# Fitting a nanobody to a pyrin domain

The binder, a nanobody, covers a mostly helical surface on a pyrin domain-containing protein from Poeciliinae. This surface joins an acidic stretch near the N-terminus to a patch of mixed hydrophobic, polar and charged side chains.

Target sequence: MEEEHLIDIMDDLVDEEFNSFKWHLKKETWNGMEPIKPTKLQSADRMNLVDLMIQKYQETGAVQVVMNMFKKINRNDLVNKLGKLCPAAEETGPNRTGPTRTRPCRCPTCHD

Starting nanobody: EVQLVESGGGLVQAGGSLRLSCVASGITISSSFLAWYRQPPGNERDWVATILRRRTGYADSVKGRFTVSRDNAKNTLYLQMNSLEPEDTATYYCWDTRNQIWGQGTLVTVSS

A model of the two together, with the target as the first chain:
Amino acid sequence: MEEEHLIDIMDDLVDEEFNSFKWHLKKETWNGMEPIKPTKLQSADRMNLVDLMIQKYQETGAVQVVMNMFKKINRNDLVNKLGKLCPAAEETGPNRTGPTRTRPCRCPTCHD
Amino acid sequence: EVQLVESGGGLVQAGGSLRLSCVASGITISSSFLAWYRQPPGNERDWVATILRRRTGYADSVKGRFTVSRDNAKNTLYLQMNSLEPEDTATYYCWDTRNQIWGQGTLVTVSS
Repeated sequence: MEEEHLIDIMDDLVDEEFNSFKWHLKKETWNGMEPIKPTKLQSADRMNLVDLMIQKYQETGAVQVVMNMFKKINRNDLVNKLGKLCPAAEETGPNRTGPTRTRPCRCPTCHD
Repeated sequence: EVQLVESGGGLVQAGGSLRLSCVASGITISSSFLAWYRQPPGNERDWVATILRRRTGYADSVKGRFTVSRDNAKNTLYLQMNSLEPEDTATYYCWDTRNQIWGQGTLVTVSS
């Protein structure tokens, strides 16, 4: 499930990167939506933050927002990692990608 | 149909304890991304605790005093609240992040 992958991948951020992630997220207007209120972000840990993003953006939107935040903090390695775990979310807009796989997200230890 | 029903609220003196229950139907609680929120009188809903699989997260104001858990056989989420303070007075809600469903809430009043 996307929420499990989002929480797991947030553990790959050190605290400075997590704070930078939250700083960019305060300004995020993804899909024209108002940002998550700064008071809710201020003390959010990784689990609460993922809950807040899914609450506002739904599962697919939250994956896209996370990828956007990873790009802004220069963690394109995590963009690629998340894209392999949740390929359906990468296709929310028009883009050119390889053949679509509809396989559910699998365990994080799978090598492929 | 997905439903979340909270119970266990009531009046308790400061320093006391309560256990809240959230009975789920239409979902399997063992694999759900679930949280407790609370809404103090005249305020917004505030995050309290989150559980996903073995992972738990807590708001700073409740760490060490509150414990989130679940009983998969009863499909029930719990919030054990110890060392209650008047500031814990609120309506407590169960939240399912994936289905975007709130329970109806259960009122907890902590008297001094």

All structures here are computed, and the effects on binding are estimates drawn from them, with no experimental test. Residues are numbered sequentially along each chain, without an antibody numbering scheme.

At the start, binder R53, R55 and R98 form salt bridges along the acidic stretch of target E3, E4, D8 and D11. Binder F33 lies between this stretch and target D51, which takes hydrogen bonds from binder Y37, W95 and T97. Each round mutates the current lead, the best design so far, and is compared with it.

## The binding loops and the helical face

Would dropping F33Y/W95Y/R98G from the panel mean missing a better binder? No, predicted binding is far worse. In the current lead, binder F33 rests against target E3, I7, V50 and D51. Binder W95 hydrogen-bonds to target D51, and binder R98 pairs with target E3. The variant cannot be placed reliably on the target, so its contacts are unknown and no single mutation can be blamed.

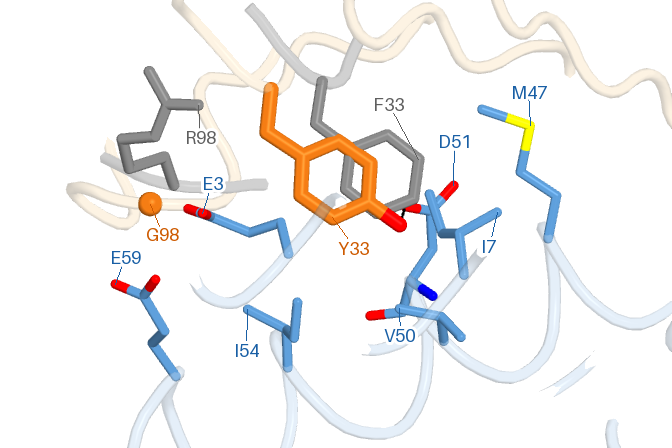
F33Y and R98G near target E3, I7, V50 and D51, with old side chains in gray, new ones in orange and target residues in blue. Here and below, any dashes link polar atoms that lie close in one sampled model; the text follows the consensus of the predictions, so the two can differ.

Is there any binding benefit from A35N/R55Y/Y58R? None; the set is a large predicted liability. Binder A35 and Y58 only graze the target, but R55, in CDR2, lies along target I7 and M47 and forms salt bridges with target D8 and D11. Tyrosine cannot supply that positive charge. This is a plausible cause, though the mutations come together and yield no dependable pose.

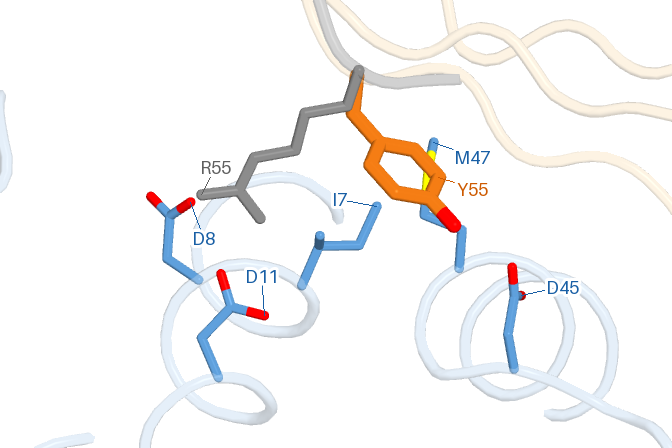
R55Y, overlaid on the earlier design's pose, near target I7, D8, D11 and M47.

Is binding to the target worse or better with L52Y/G57S/Q100N? Far worse, by prediction. Before the change, binder L52 leans on target E4, binder G57 skims target D45 and M47, and binder Q100 hydrogen-bonds to target Q58 and the backbone of target I54. The mutations add bulk in CDR2 and shorten a side chain in CDR3, but the resulting placement is too uncertain to separate their effects.

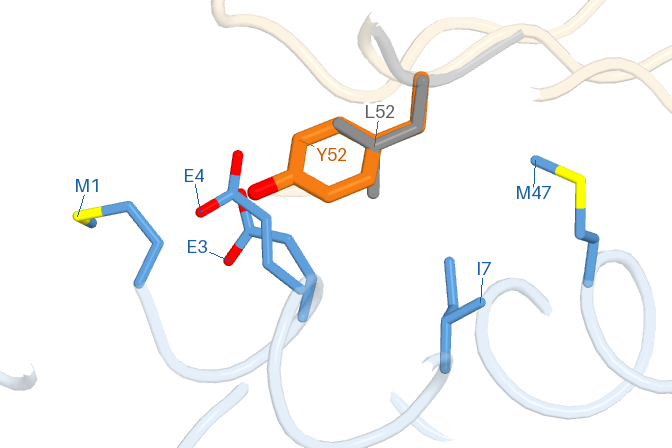
L52Y, superimposed on the earlier design's pose, beside target E3, E4, I7 and M47.

If we set A35S/R98V/Q100T aside, do we lose a better binder? No, computed binding falls steeply. Valine removes the charge that pairs binder R98 with target E3, and threonine has less reach than binder Q100 toward target I54 and Q58. Serine adds a hydroxyl where binder A35 brushes target D51. Any of these could contribute, and the model offers no trustworthy pose to inspect.

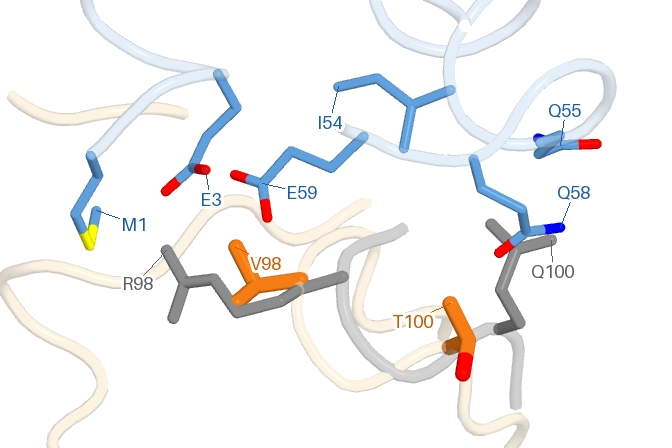
R98V and Q100T with target M1, E3, I54, Q55 and Q58.

Does G57S alone bring any binding benefit? None; it carries a large predicted penalty. Binder G57 makes only glancing contact with target D45 and M47, yet with serine the complex can no longer be modeled with confidence. The site may lack room for a side chain, or the backbone may need glycine's flexibility. This mutation could by itself account for the loss in round 3, although that does not clear its companions there.

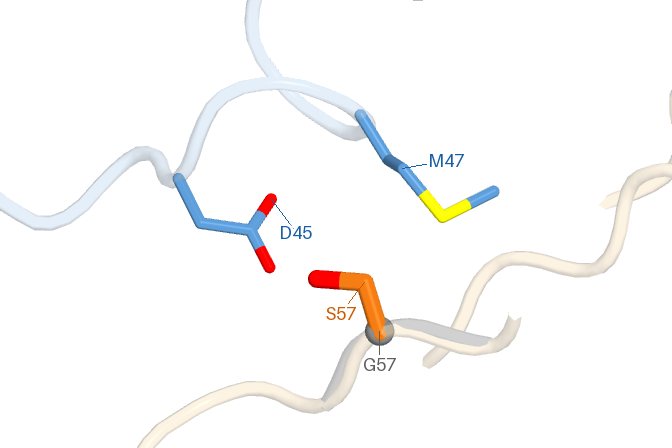
G57S, laid onto the earlier design's pose, next to target D45 and M47.

Does binding get worse or better with S31T/S32A/R54D? Better, the model predicts, and this variant becomes the current lead. None of these positions holds a steady target contact before or after. The gains appear elsewhere: binder Y37 adds a hydrogen bond to target N48, while binder R98 settles against target E3 and adds a salt bridge to target E4. An indirect effect on loop shape or charge balance is possible, but the credit belongs to the set as a whole.

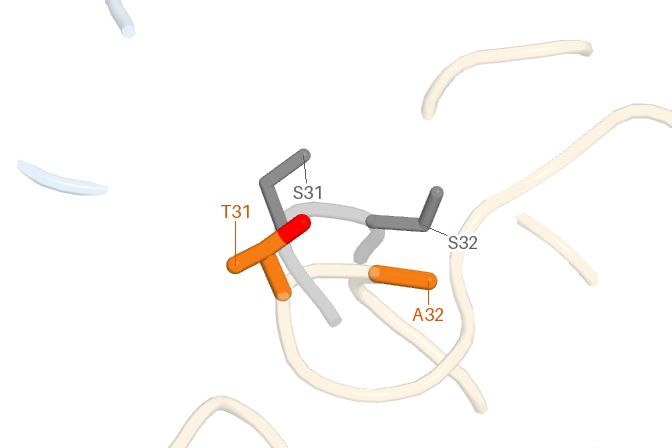
S31T and S32A in the binder's CDR1, with no target residue near enough to be drawn.

## CDR3 and the helix around target I54

Would leaving out Q100N cost us a better binder? No, it is expected to bind far less well. In the current lead, binder Q100 only lightly touches target I54, Q55 and Q58. Asparagine keeps the amide on a chain one carbon shorter, yet the variant has no reliable placement. Such faint contacts do not explain so large a loss.

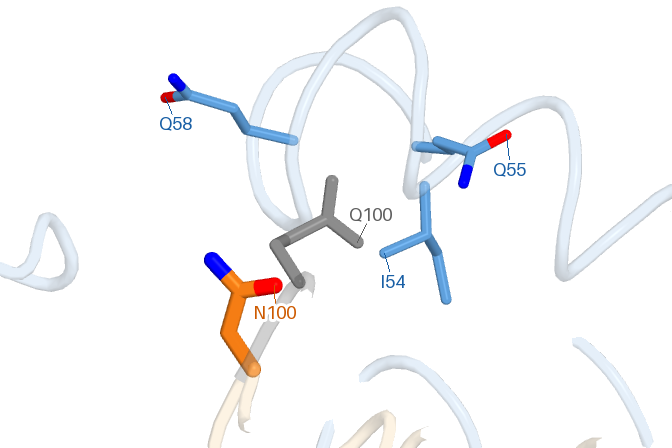
Q100N alongside target I54, Q55 and Q58.

Is anything gained in binding from L52Y/R98N/Q100W? No, the predicted cost is large. Binder Y52 extends its contact from target E4 to I7 and M47. Binder W100 covers target I54, Q55 and Q58 and hydrogen-bonds to the I54 backbone. Binder N98, however, has a hydrogen bond to target E3 in place of salt bridges to E3 and E4. Elsewhere, binder Y37, W47 and R55 lose contacts with target N48, D45 and I7, respectively. The added aromatic packing apparently cannot offset these losses.

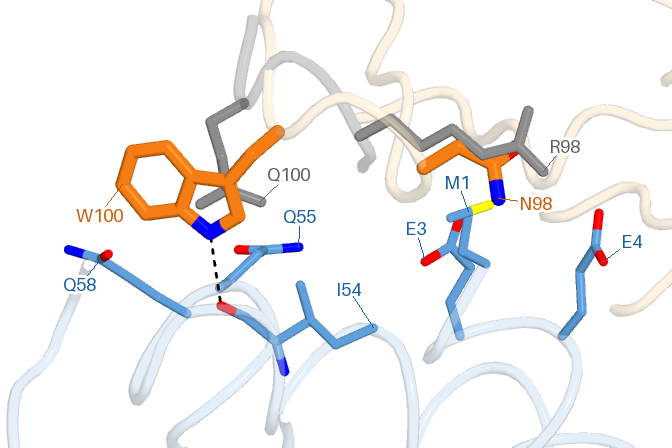
Q100W and R98N among target E3, E4, I54, Q55 and Q58.

Is binding worse or better with T97V? Better, by prediction, so the mutation joins the current lead. Binder T97 hydrogen-bonds to target D51 and sits against target D51 and I54, whereas V97 keeps only the packing against D51. Valine has nearly the same shape, with a methyl in place of the hydroxyl. Perhaps burying that hydroxyl costs more than its bond returns, since binder Y37 and W95 already serve target D51. The gain comes even though binder F33, L52 and R55 lose packing against target D51, E4 and I7, respectively.

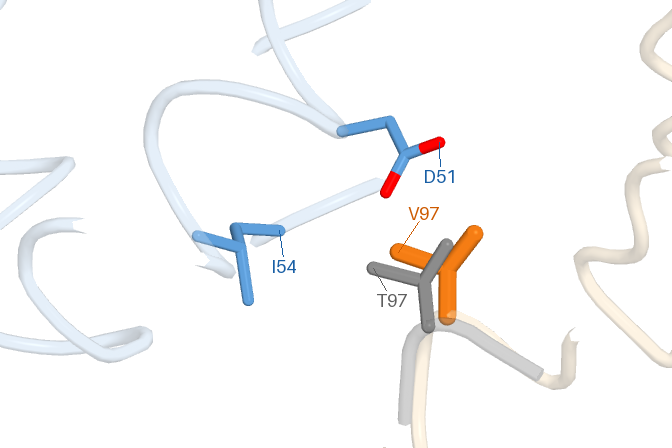
T97V beside target D51 and I54.

## CDR1 and CDR2 around target I7 and M47

Would we miss a better binder by dropping T31S/F33G/Q100N? No, modeled binding declines sharply. Glycine removes the ring that binder F33 lays against target E3 and I7, while T31S restores the starting residue at a position that just grazes target E4. No convincing pose emerges. Because Q100N alone is already very damaging in round 7, this result cannot tell us what the ring is worth.

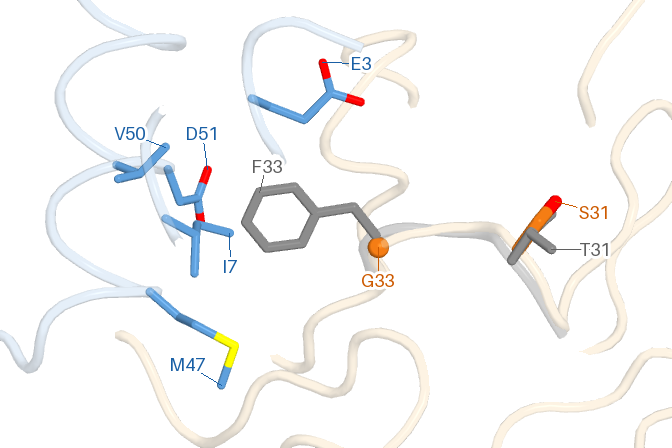
F33G and T31S, overlaid on the earlier design's pose, with target E3, I7, V50 and D51.

Any binding benefit from T56L? No benefit and no harm are predicted, and the current lead keeps threonine. Both side chains merely brush target M47. Leucine is larger and more hydrophobic, but it gains no firmer contact, which suggests that the extra bulk goes unused.

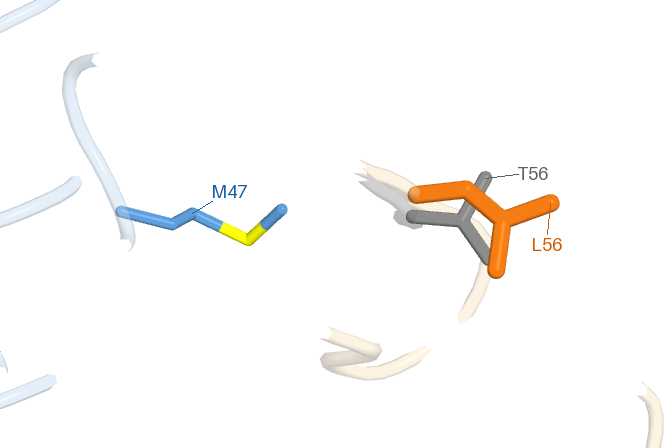
T56L next to target M47.

Does F33R make binding worse or better? Far worse, according to the model. Binder F33 presses on target E3 and I7, and the arginine variant cannot be positioned reliably. A positive charge might seem to suit nearby target E3 and D51, but target I7, M47 and V50 give this spot a hydrophobic character. A flat, nonpolar ring probably fits it better than a charged group that must shed water.

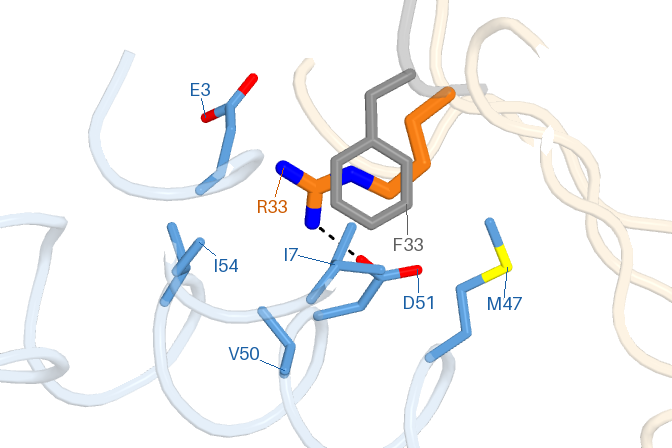
F33R among target E3, I7, M47, V50 and D51.

## The arginines and the acidic helix

If R98G leaves the panel, does a better binder go with it? No, predicted binding declines. Binder R98 lies against target M1 and E3 and forms salt bridges with target E3 and E4, while glycine scarcely reaches target E3 and E59. The bridge from binder D46 to target K40 also disappears. Tested alone, this mutation suggests that arginine's length and charge help here, although glycine may also loosen the loop.

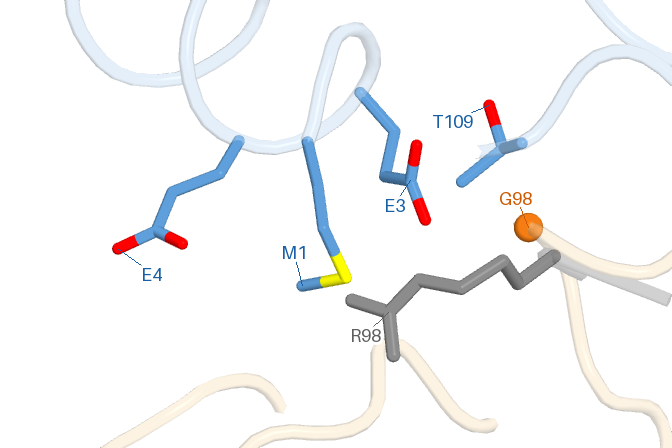
R98G with target M1, E3 and E4.

Does R55W/V97I/R98Y offer any binding benefit? None; it is a severe liability in the prediction. The set removes the charges that pair binder R55 with target D11 and binder R98 with target E3 and E4. It also enlarges binder V97 where it meets target D51. Poorer charge matching is a reasonable guess, but without a credible pose, crowding remains possible too.

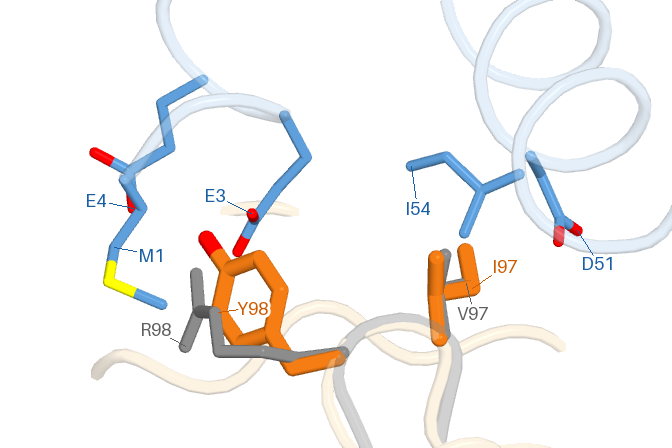
R98Y and V97I, superimposed on the earlier design's pose, near target E3, E4, D51 and I54.

With R53L, is binding to the target worse or better? It is computed to be far worse. Binder R53 forms salt bridges with target E4 and D8, whereas leucine makes no lasting target contact. The nanobody shifts, and binder R98 loses its bridge to target E4 as well. Binder R53 therefore seems to anchor the pose on the acidic helix, a job that a shorter, uncharged side chain does poorly.

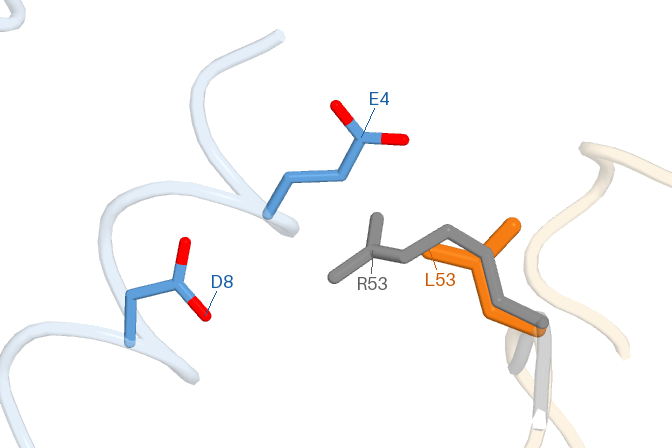
R53L beside target E4 and D8.

Would passing over T50W/V97N/R98V mean missing a better binder? No, expected binding is far weaker. Tryptophan adds a bulky ring where binder T50 meets target M47, and asparagine puts a polar amide where binder V97 meets target D51. Valine cannot keep the salt bridges from binder R98 to target E3 and E4. The variant's placement is uncertain, so these effects stay entangled.

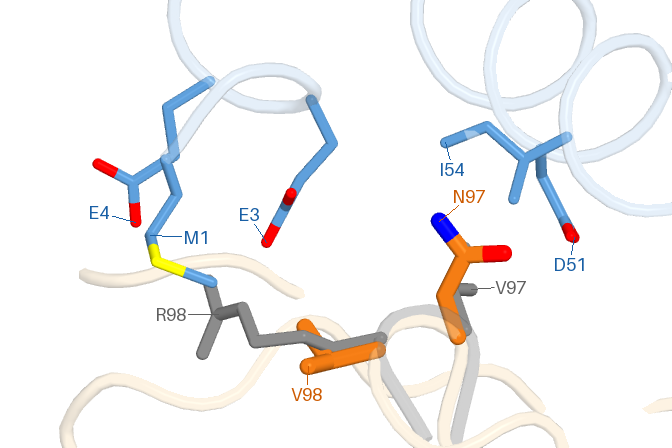
R98V and V97N, laid onto the earlier design's pose, near target E3, E4, D51 and I54.

## The whole interface

The best design carries S31T/S32A/R54D/T97V. It is predicted to bind far better than the starting nanobody, and its interface is modeled with confidence.

Final nanobody: EVQLVESGGGLVQAGGSLRLSCVASGITISTAFLAWYRQPPGNERDWVATILRDRTGYADSVKGRFTVSRDNAKNTLYLQMNSLEPEDTATYYCWDVRNQIWGQGTLVTVSS

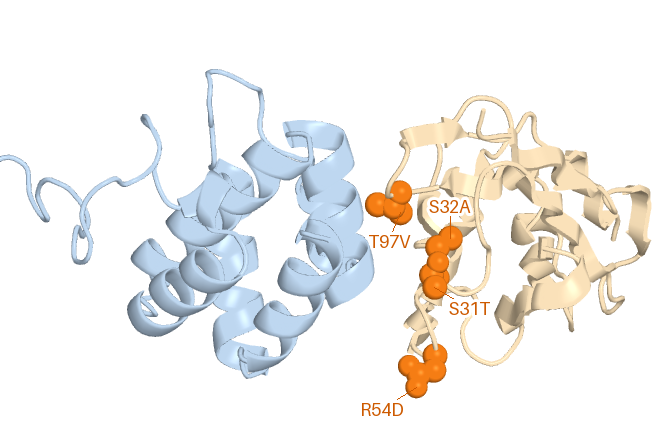
The final complex, with the target in pale blue, the binder in pale orange and the side chains changed by S31T/S32A/R54D/T97V as orange spheres.

The predictions favor long, positive side chains facing the acidic helix: binder R53 for target E4 and D8, and binder R98 for target E3 and E4. Single mutations support both. Binder R55 pairs with target D11 in the same way, though it is only ever changed alongside other residues.

Next to these charges, the models favor a nonpolar ring at binder position 33 against target I7, and valine over threonine at binder position 97. The best design also keeps hydrogen bonds from binder Y37 and W95 to target D51. Its framework adds packing from W47 onto target D45 and N48, and acidic E44 and D46 facing the target's K37 and K40 patch. None of these supporting residues is tested alone.

The predictions argue against trading the contacting arginines for neutral side chains or putting arginine at binder position 33. They also caution against treating a light contact as free to change: binder T56 tolerates leucine, but G57S and Q100N each bring a large predicted loss, so glycine and glutamine remain the favored choices there.